# Side-chain replacements in an antibody Fv against a Maritalea NlpC/P60 domain-containing protein

The target, from a Maritalea NlpC/P60 domain-containing protein, had this sequence: MTTSESVIACAKSWLGTPYLHQAAAKDIGCDCLGLILGVGRELGVALPRTVPAYSANWRDPHSGGELERMADRYLIRQAPGKAHPGDILLFRMRRDLPAKHCAILIAPTQMIHAQEGVGTIQLTFDTPWQRRLVARYNFPN

The starting antibody Fv had this one: VH: QVQLVETGGGLVQPGGSLRLSCEASEIPISDYAMTWVRQAPGKGLEWVSLILRYGIIVLSDSLKGRFTVSRDNSKNTMNLEMNSLRAGDTAVYYCARSPVTQLGALDVWGQGTTVTVSS VL: AIQLTQSPSSLSASVGDRVTITCQATHDTMGNLNWYQQKPGKAPKLLIYDSSQLQTGVPSRFSGSGFGTTFTFTISSLQPEDIATYFCHQLYDYRGIFGPGTKVEIK

Predicted starting complex, target first:
């Protein structure tokens, strides 16, 4: 069962997982999408087994919106409004690029993400991140 | 209370070797990323190395081949083996810890141990 | 290569003044930047982590902000005990990087 509490607890268990592009293996390696896939799989959510081939296209400025389209397909998009712990957050890091970054909110101002060069860490969901927020999602039940 | 204590500093001749140890109290060192930082007299802070909780080691490029970092979980210590020492290695050497939640932040520091390389 | 710069390299201000130090990174690190205080003869002390988060036990006159490549550190009302060198620091590619430091003195 996917409750906010279970999502938060699972996300915390991924802290310290190294960053590895297109990976979703706890304690071994993950990227930002891989973290979401890994947490969802541990919670029994029906998600793709592997990152689809077009995930490399998400770094291509011409591919456009693939991460958001995947999230819309497999996750429950939330109405605009305040983010709540357990939400999956989707970010556009640059205005001229598609949304290509994601995180899991674990407290009103704290989130977990996998960051290239750093790994899977907890960080503050503050004004710079709030300005970059495109959409919020929940895992389906 | 979490404490880090460095030992092994001293006076050494150029070309010599030293082994520094950082012993942690109240925490298992294996649960954290651990860092060596050095500071030459009157100079800024210089990062030396990082060892991640799963054993990945990253060492400053300028120190590769001369320095080795390791962790001994049974003694709850992180070690820095320094070989082929030069005058430029004279510094206070600190060990420091990152919390699991904030890799890169160094929230606990030792008092440092002094290494002096001179003839 | 990835570098941090700080400005100014030193400053002198009166008790009660607002003091601002800038750290510039060559690589966008989102909010991954820390600030340390080091008093003479002492180990550094973490003041600010994740660009703006105050470490436990640090007085509220200290603050930080920034995202990406430009970060600021502020002492809202300088106190005599704030005489120290202040360093910015970040982790990138599992390598720690320190700024050169800013010495703060009282006039």
């Amino acid at each position: 069962m996917t409750t906010s509490e279970s999502v938060i607890a699972c996300a915390k268990s991924w802290l310290g997982t190294p960053y590895l592009h297109q990976a979703a293996a706890k304690d071994i390696g993950c990227d930002c999408l891989g973290l979401i896939l890994g947490v969802g799989r541990e919670l029994g959510v029906a998600l793709p087994r592997t990152v689809p081939a077009y995930s490399a296209n998400w770094r291509d400025p011409h591919s456009g919106g693939e991460l958001e389209r995947m999230a819309d397909r497999y996750l429950i998009r939330q109405a605009p409004g305040k983010a709540h712990p357990g939400d999956i957050l989707l970010f556009r890091m640059r205005r001229d690029l598609p949304a290509k970054h994601c995180a899991i909110l674990i407290a009103p101002t704290q989130m977990i993400h996998a960051q290239e060069g750093v790994g899977t860490i907890q960080l503050t969901f503050d004004t710079p991140w709030q300005r970059r927020l495109v959409a919020r999602y929940n895992f389906p039940n | 209370q979490v404490q880090l204590v460095e030992t092994g500093g001293g006076l050494v001749q150029p070309g010599g070797s030293l082994r520094l140890s950082c012993e942690a109290s109240e925490i298992p060192i294996s649960d954290y990323a651990m860092t060596w930082v050095r500071q030459a007299p009157g100079k800024g802070l210089e990062w030396v190395s990082l060892i991640l909780r799963y054993g990945i080691i990253v060492l400053s490029d300028s120190l590769k081949g001369r320095f080795t970092v390791s962790r001994d979980n049974s003694k709850n210590t992180m070690n820095l083996e320094m070989n082929s020492l030069r005058a430029g290695d004279t510094a206070v050497y600190y060990c420091a810890r990152s919390p699991v939640t904030q890799l890169g932040a160094l929230d606990v520091w030792g008092q440092g141990t002094t290494v002096t390389v001179s003839s | 290569a990835i570098q941090l710069t700080q400005s100014p390299s030193s400053l002198s201000a009166s008790v009660g003044d607002r003091v601002t130090i800038t750290c510039q990174a060559t690589h966008d690190t989102m909010g991954n930047l820390n600030w340390y205080q080091q008093k003479p003869g002492k180990a550094p002390k973490l003041l600010i982590y994740d660009s703006s988060q105050l470490q436990t036990g640090v007085p509220s006159r200290f603050s930080g902000s920034g995202f990406g490549t430009t970060f600021t550190f502020t002492i809202s009302s300088l106190q005599p005990e704030d005489i120290a060198t202040y360093f910015c620091h970040q982790l990138y590619d599992y390598r720690g990087i320190f700024g050169p430091g800013t010495k703060v003195e009282i006039k």

Antibody residues are marked HC or LC for the heavy or light chain, and numbering runs sequentially along each chain, without an antibody scheme. All structures and affinities here were computed, and none was checked by experiment.

The site centred on the target's strands and connecting loop from H113 to T124. On one side, LC M30 and LC F67 lay against target M93 and W129, and on the other, HC Y54 reached target D27. Between them, HC T101 paired its backbone with target Q122, LC D93 and LC Y94 did likewise with target G117, and CDR-L2 hydrogen-bonded to target T124 and D126. Each design was made from, and compared with, the best one so far, called the parent.

1. LC M30G made predicted affinity fall steeply. In the parent, this CDR-L1 methionine nestled among target M93, H101, Q115 and W129, where a long, flexible, nonpolar side chain could adapt to the surrounding rings. With glycine, no reliable complex was modelled. Removing the side chain probably left that patch unfilled, and the starting design remained the parent.

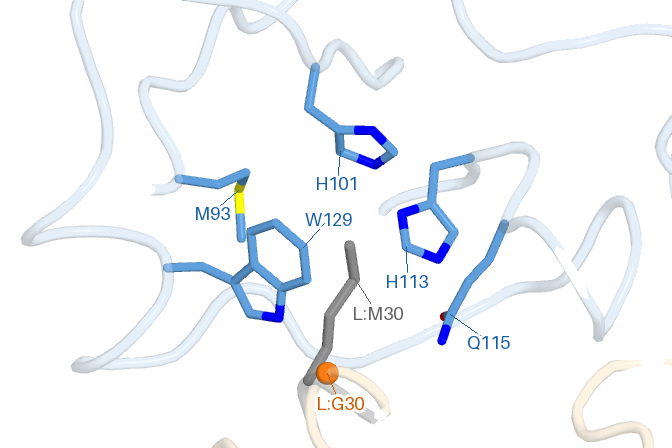
LC M30G is overlaid on the parent's pose near target M93, H101, Q115 and W129, with the old side chain gray, the new residue orange and target residues blue. Each close-up shows one of several predicted models, with close polar atoms joined by dashes; the text goes by what most predictions agree on, which may be fewer bonds.

2. With LC T29Y + LC Q53S, predicted affinity fell sharply. LC T29 in CDR-L1 had only grazed target Q115, while LC Q53 in CDR-L2 had rested on target T124 and hydrogen-bonded to it. The new binding position was uncertain. Tyrosine may have been too bulky, or serine too short to reach, and neither was kept.

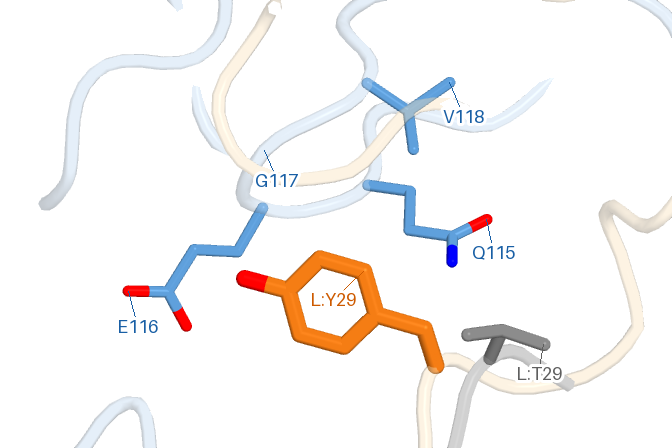
LC T29Y is shown beside target Q115, E116, G117 and V118.

3. HC Q102L + LC M30T brought a large fall in predicted affinity, and the parent stayed. HC Q102 in CDR-H3 had merely brushed target Q122 and L123, so the well-packed LC methionine seemed the greater loss. Short, branched threonine probably could not span the same patch. However, the design had no dependable pose, and the leucine may also have contributed.

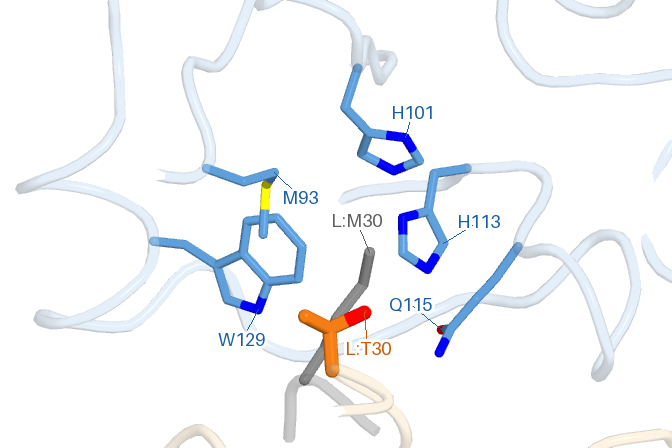
LC M30T appears among target M93, H101, H113, Q115 and W129.

4. After HC T101I + HC Q102N, predicted affinity fell far below the parent's. HC T101 had leaned on target Q122 and bonded to its backbone, while its CDR-H3 neighbour hardly engaged the target. The replacements removed a hydroxyl and shortened an amide side chain. Without a trustworthy model of the complex, the cause stayed unclear, and the design was set aside.

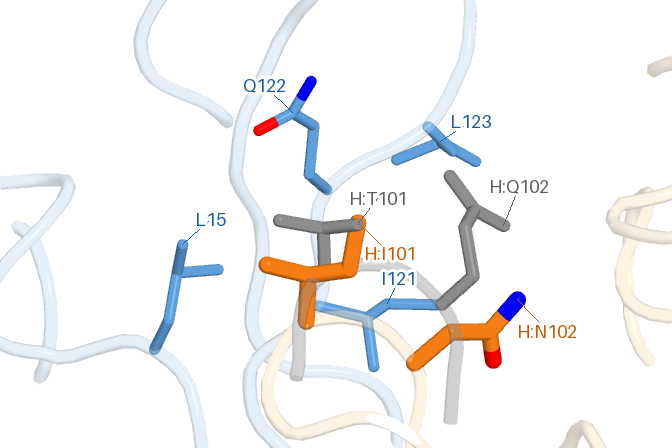
HC T101I + HC Q102N is shown with target L15, I121, Q122 and L123.

5. LC G31S made predicted affinity rise. The CDR-L1 glycine had made no consistent contact, whereas serine hydrogen-bonded to target W129. Elsewhere, LC L91 began to pack against target V118. A small polar residue apparently suited the edge of the tryptophan patch, adding a bond without crowding LC M30 next door. This design became the parent.

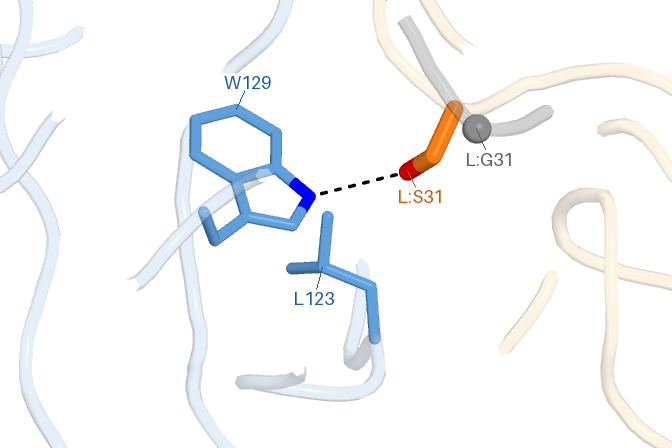
LC G31S is drawn beside target L123 and W129.

6. With HC T101I alone, predicted affinity fell heavily. The isoleucine preserved the backbone hydrogen bond to target Q122 and added packing against target L15 and Q122, as a larger nonpolar side chain might. These contacts did not explain the fall, a reminder that extra packing need not improve a design. The parent kept its threonine.

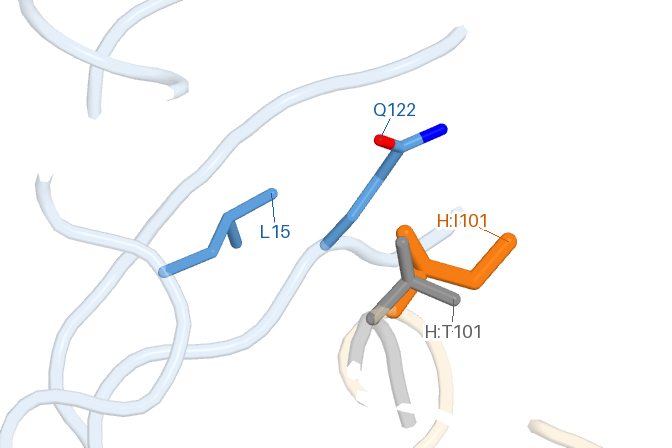
HC T101I is shown next to target L15 and Q122.

7. For HC I57T + HC T101I, the fall in predicted affinity was large. HC I57 in CDR-H2 had no lasting contact to lose, while HC T101 had held the backbone of target Q122. No convincing pose emerged. Since HC T101I alone had harmed this same parent, it could have accounted for the result, and the pair was dropped.

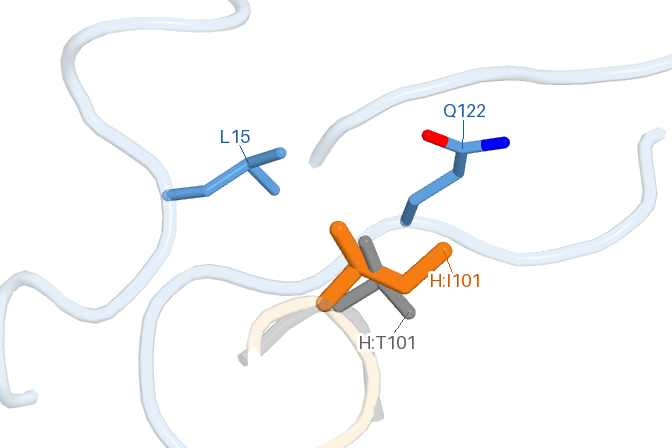
The HC T101I replacement appears with target L15 and Q122.

8. HC L103P + LC T29P left predicted affinity about level. In CDR-H3, proline kept the leucine's contact with target V118 and also reached target I121. In CDR-L1, proline preserved a backbone hydrogen bond to target Q115. HC T101 gained packing on target Q122, but LC M30 lost its packing on target Q115. Gains and losses may have cancelled, and the parent was unchanged.

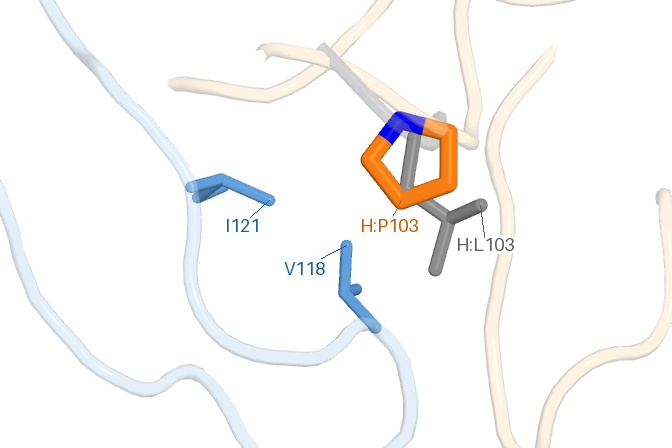
HC L103P is drawn with target V118 and I121.

9. Under HC R53V + LC S52K, predicted affinity fell a long way. HC R53 in CDR-H2 had skimmed target L15 and D27, and LC S52 in CDR-L2 had hydrogen-bonded to target D126. Lysine might seem a natural partner for aspartate, but it was perhaps too long for a gap that serine fitted. The antibody could not be placed reliably, leaving either replacement suspect, and both were discarded.

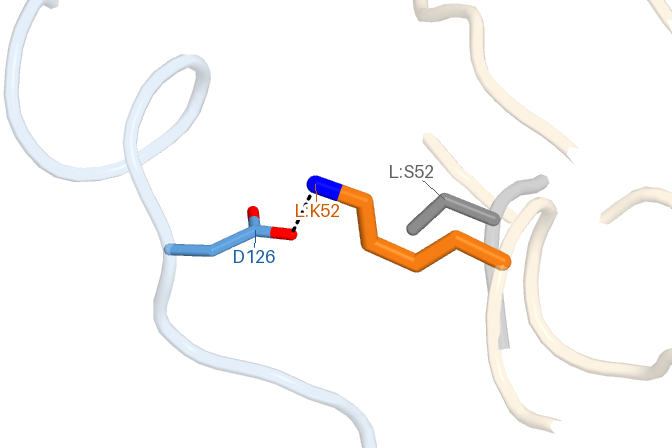
LC S52K is shown beside target D126.

10. LC S31F + LC Y92S caused predicted affinity to fall greatly, so the parent stood. Phenylalanine lacked the hydroxyl of the serine that had bonded to target W129, and its ring may have crowded that spot. LC Y92 in CDR-L3 had touched target G117 only lightly, though it might have supported its own loop. No settled pose was available to separate these possibilities.

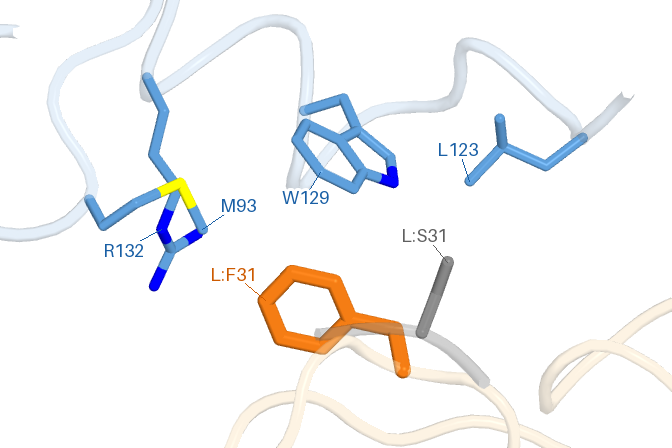
LC S31F appears among target M93, L123, W129 and R132.

11. With LC N32H + LC Y94N, predicted affinity fell steeply. LC N32 in CDR-L1 had sat at the fringe of target Q115 and V118. LC Y94 in CDR-L3 had covered target G117 and V118 while hydrogen-bonding to the backbones of target Y19 and G117. Asparagine probably lacked the reach and flat surface for that job, although the histidine was not tested separately. The design gave no credible complex and went no further.

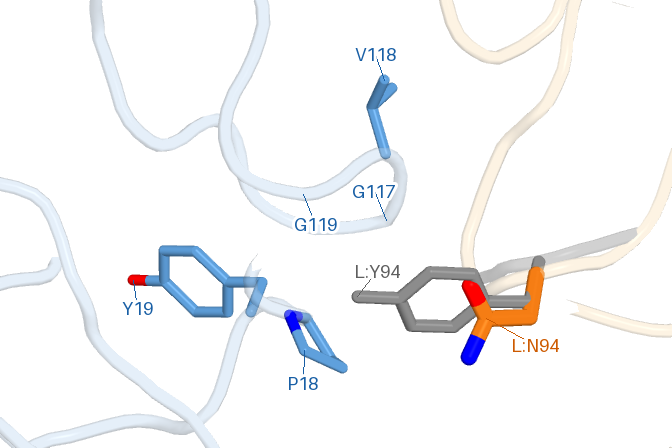
LC Y94N is shown with target P18, Y19, G117 and V118.

12. LC Q53A + LC Y94R produced a severe fall in predicted affinity. Alanine could not reproduce the glutamine's side-chain hydrogen bonding at target T124. Arginine had ample length, but a flexible, charged chain was probably a poor substitute for a ring lying on target V118. The new contacts could not be established, either loss might have mattered, and the parent was retained.

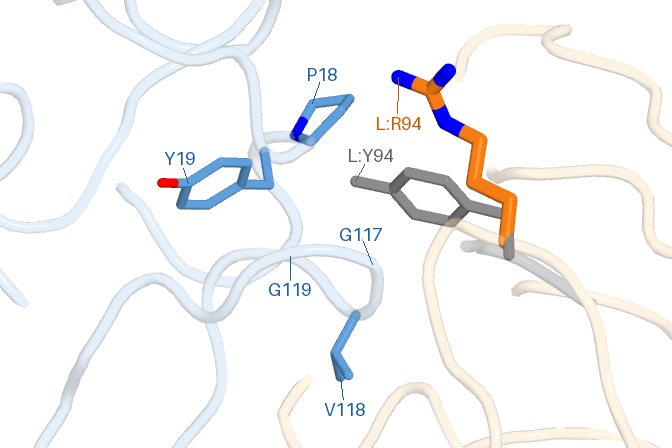
LC Y94R is overlaid on the parent's pose near target P18, Y19, G117 and V118.

13. After HC L52M + HC L103I, predicted affinity hardly moved. In CDR-H2, methionine settled against target P18, which leucine had scarcely reached, and in CDR-H3, isoleucine maintained the contact with target V118. HC I56 also gained packing on target P18, and HC Q102 on target I121. These conservative hydrophobic exchanges seemed tolerated, but the added contacts brought no clear benefit, and neither replacement was carried forward.

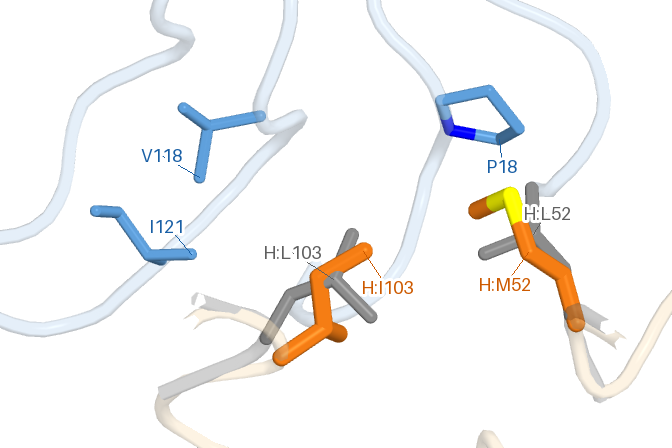
HC L52M + HC L103I is drawn with target P18, V118 and I121.

14. HC Q102E + HC L103K made predicted affinity fall sharply. The parent's glutamine had lain lightly against target I121 and Q122, and its leucine had packed against target V118. Charged groups are costly to pull out of water, so they plausibly clashed with this largely nonpolar surface. The modelled arrangement was too uncertain to confirm that, and the parent remained.

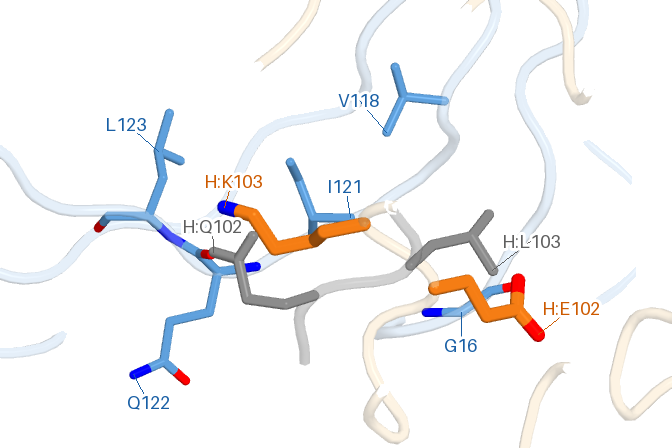
HC Q102E + HC L103K is overlaid on the parent's pose near target V118, I121, Q122 and L123.

15. With HC Q102N + HC L103P, predicted affinity rose. Asparagine packed against target I121, which glutamine had only brushed, and proline covered target I121 as well as V118. HC I56 gained contact with target P18, and HC T101 packed against target Q122. A shorter side chain beside a rigid proline may have seated CDR-H3 more snugly. Neither replacement was tested alone, so the credit went to the pair, which entered the new parent.

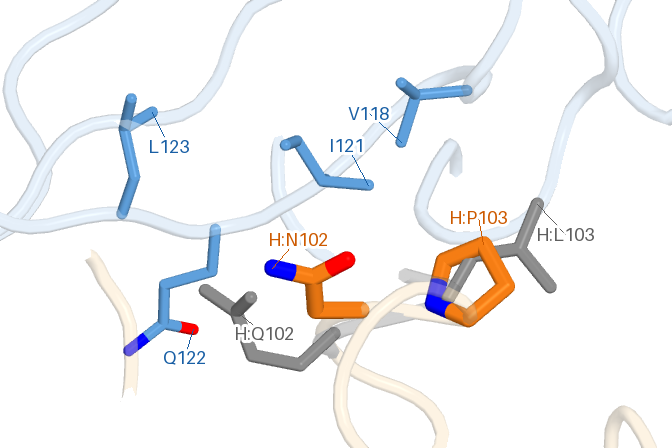
HC Q102N + HC L103P appears beside target V118, I121, Q122 and L123.

16. HC T101I + LC T29P gave a rise in predicted affinity. Both positions kept their contacts, with target Q122 and Q115 respectively. Elsewhere, HC R53 gained a hydrogen bond to the backbone of target L15, LC M30 reached target H113, and LC N32 packed against target L123, while LC D28 lost contact with target W58. The isoleucine had been harmful alone, so its effect apparently depended on context, perhaps the altered CDR-H3 or the accompanying LC proline. Both replacements were carried forward.

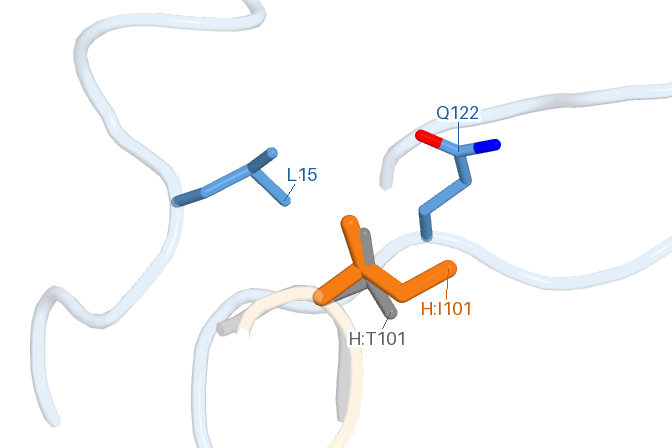
HC T101I is drawn alongside target L15 and Q122.

17. For HC A105R + LC D93G, predicted affinity rose, and both were kept. The CDR-H3 arginine just reached target Q122, where alanine had made no regular contact. The CDR-L3 glycine retained the backbone pairing with target G117, while HC R53 lost its bond to target L15. The contacts offered no clear explanation. A more positive antibody might have suited a site containing acidic residues such as target E116, or glycine might have eased the loop's geometry.

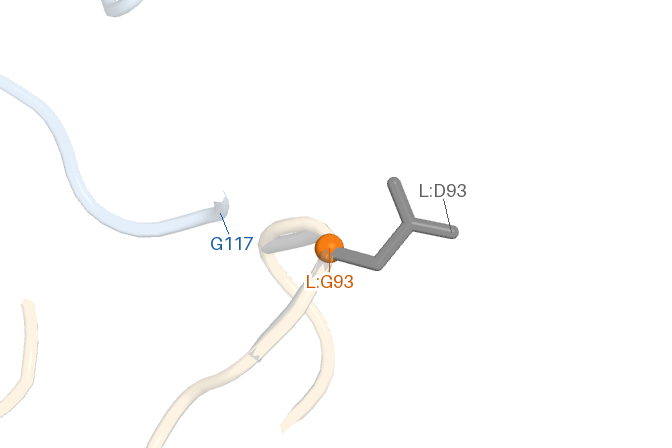
LC D93G is shown next to target G117.

Design 17 was the best overall, with a confidently modelled interface and a predicted affinity far above that of the start. It carried HC T101I + HC Q102N + HC L103P + HC A105R and LC T29P + LC G31S + LC D93G.

Its sequence was: VH: QVQLVETGGGLVQPGGSLRLSCEASEIPISDYAMTWVRQAPGKGLEWVSLILRYGIIVLSDSLKGRFTVSRDNSKNTMNLEMNSLRAGDTAVYYCARSPVINPGRLDVWGQGTTVTVSS VL: AIQLTQSPSSLSASVGDRVTITCQATHDPMSNLNWYQQKPGKAPKLLIYDSSQLQTGVPSRFSGSGFGTTFTFTISSLQPEDIATYFCHQLYGYRGIFGPGTKVEIK

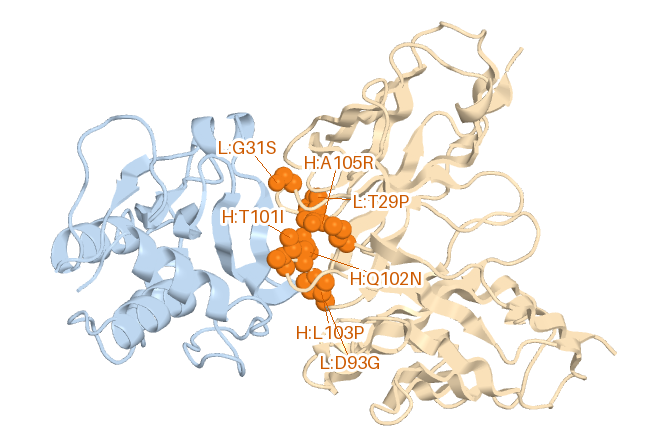
The whole final complex shows the target in pale blue and the antibody in pale orange, with side chains that differ from the start as orange spheres.

So what did this target want from a binder? The predictions favored a long nonpolar side chain at LC 30 against target M93, H101 and W129, a small hydrogen-bonding serine at LC 31, and a tyrosine at LC 94 over target G117 and V118. Polar residues at LC 50, 52 and 53 met target T124 and D126. Backbone hydrogen bonds tied HC 101 to target Q122 and LC 93 and 94 to target G117. The aromatic LC F67 and HC Y54 covered the flanks, although, like LC D50, they were never varied.

Against target V118 and I121, the predictions favored compact, uncharged residues, with asparagine and proline together at HC 102 and 103. They argued against charges there, against shortening LC M30 or LC Q53, against replacing LC Y94, and against large side chains at LC 31 or 52, though most of those warnings came from paired replacements. Isoleucine at HC 101 was favored only in the company of other changes, so a replacement was best judged together with its surroundings.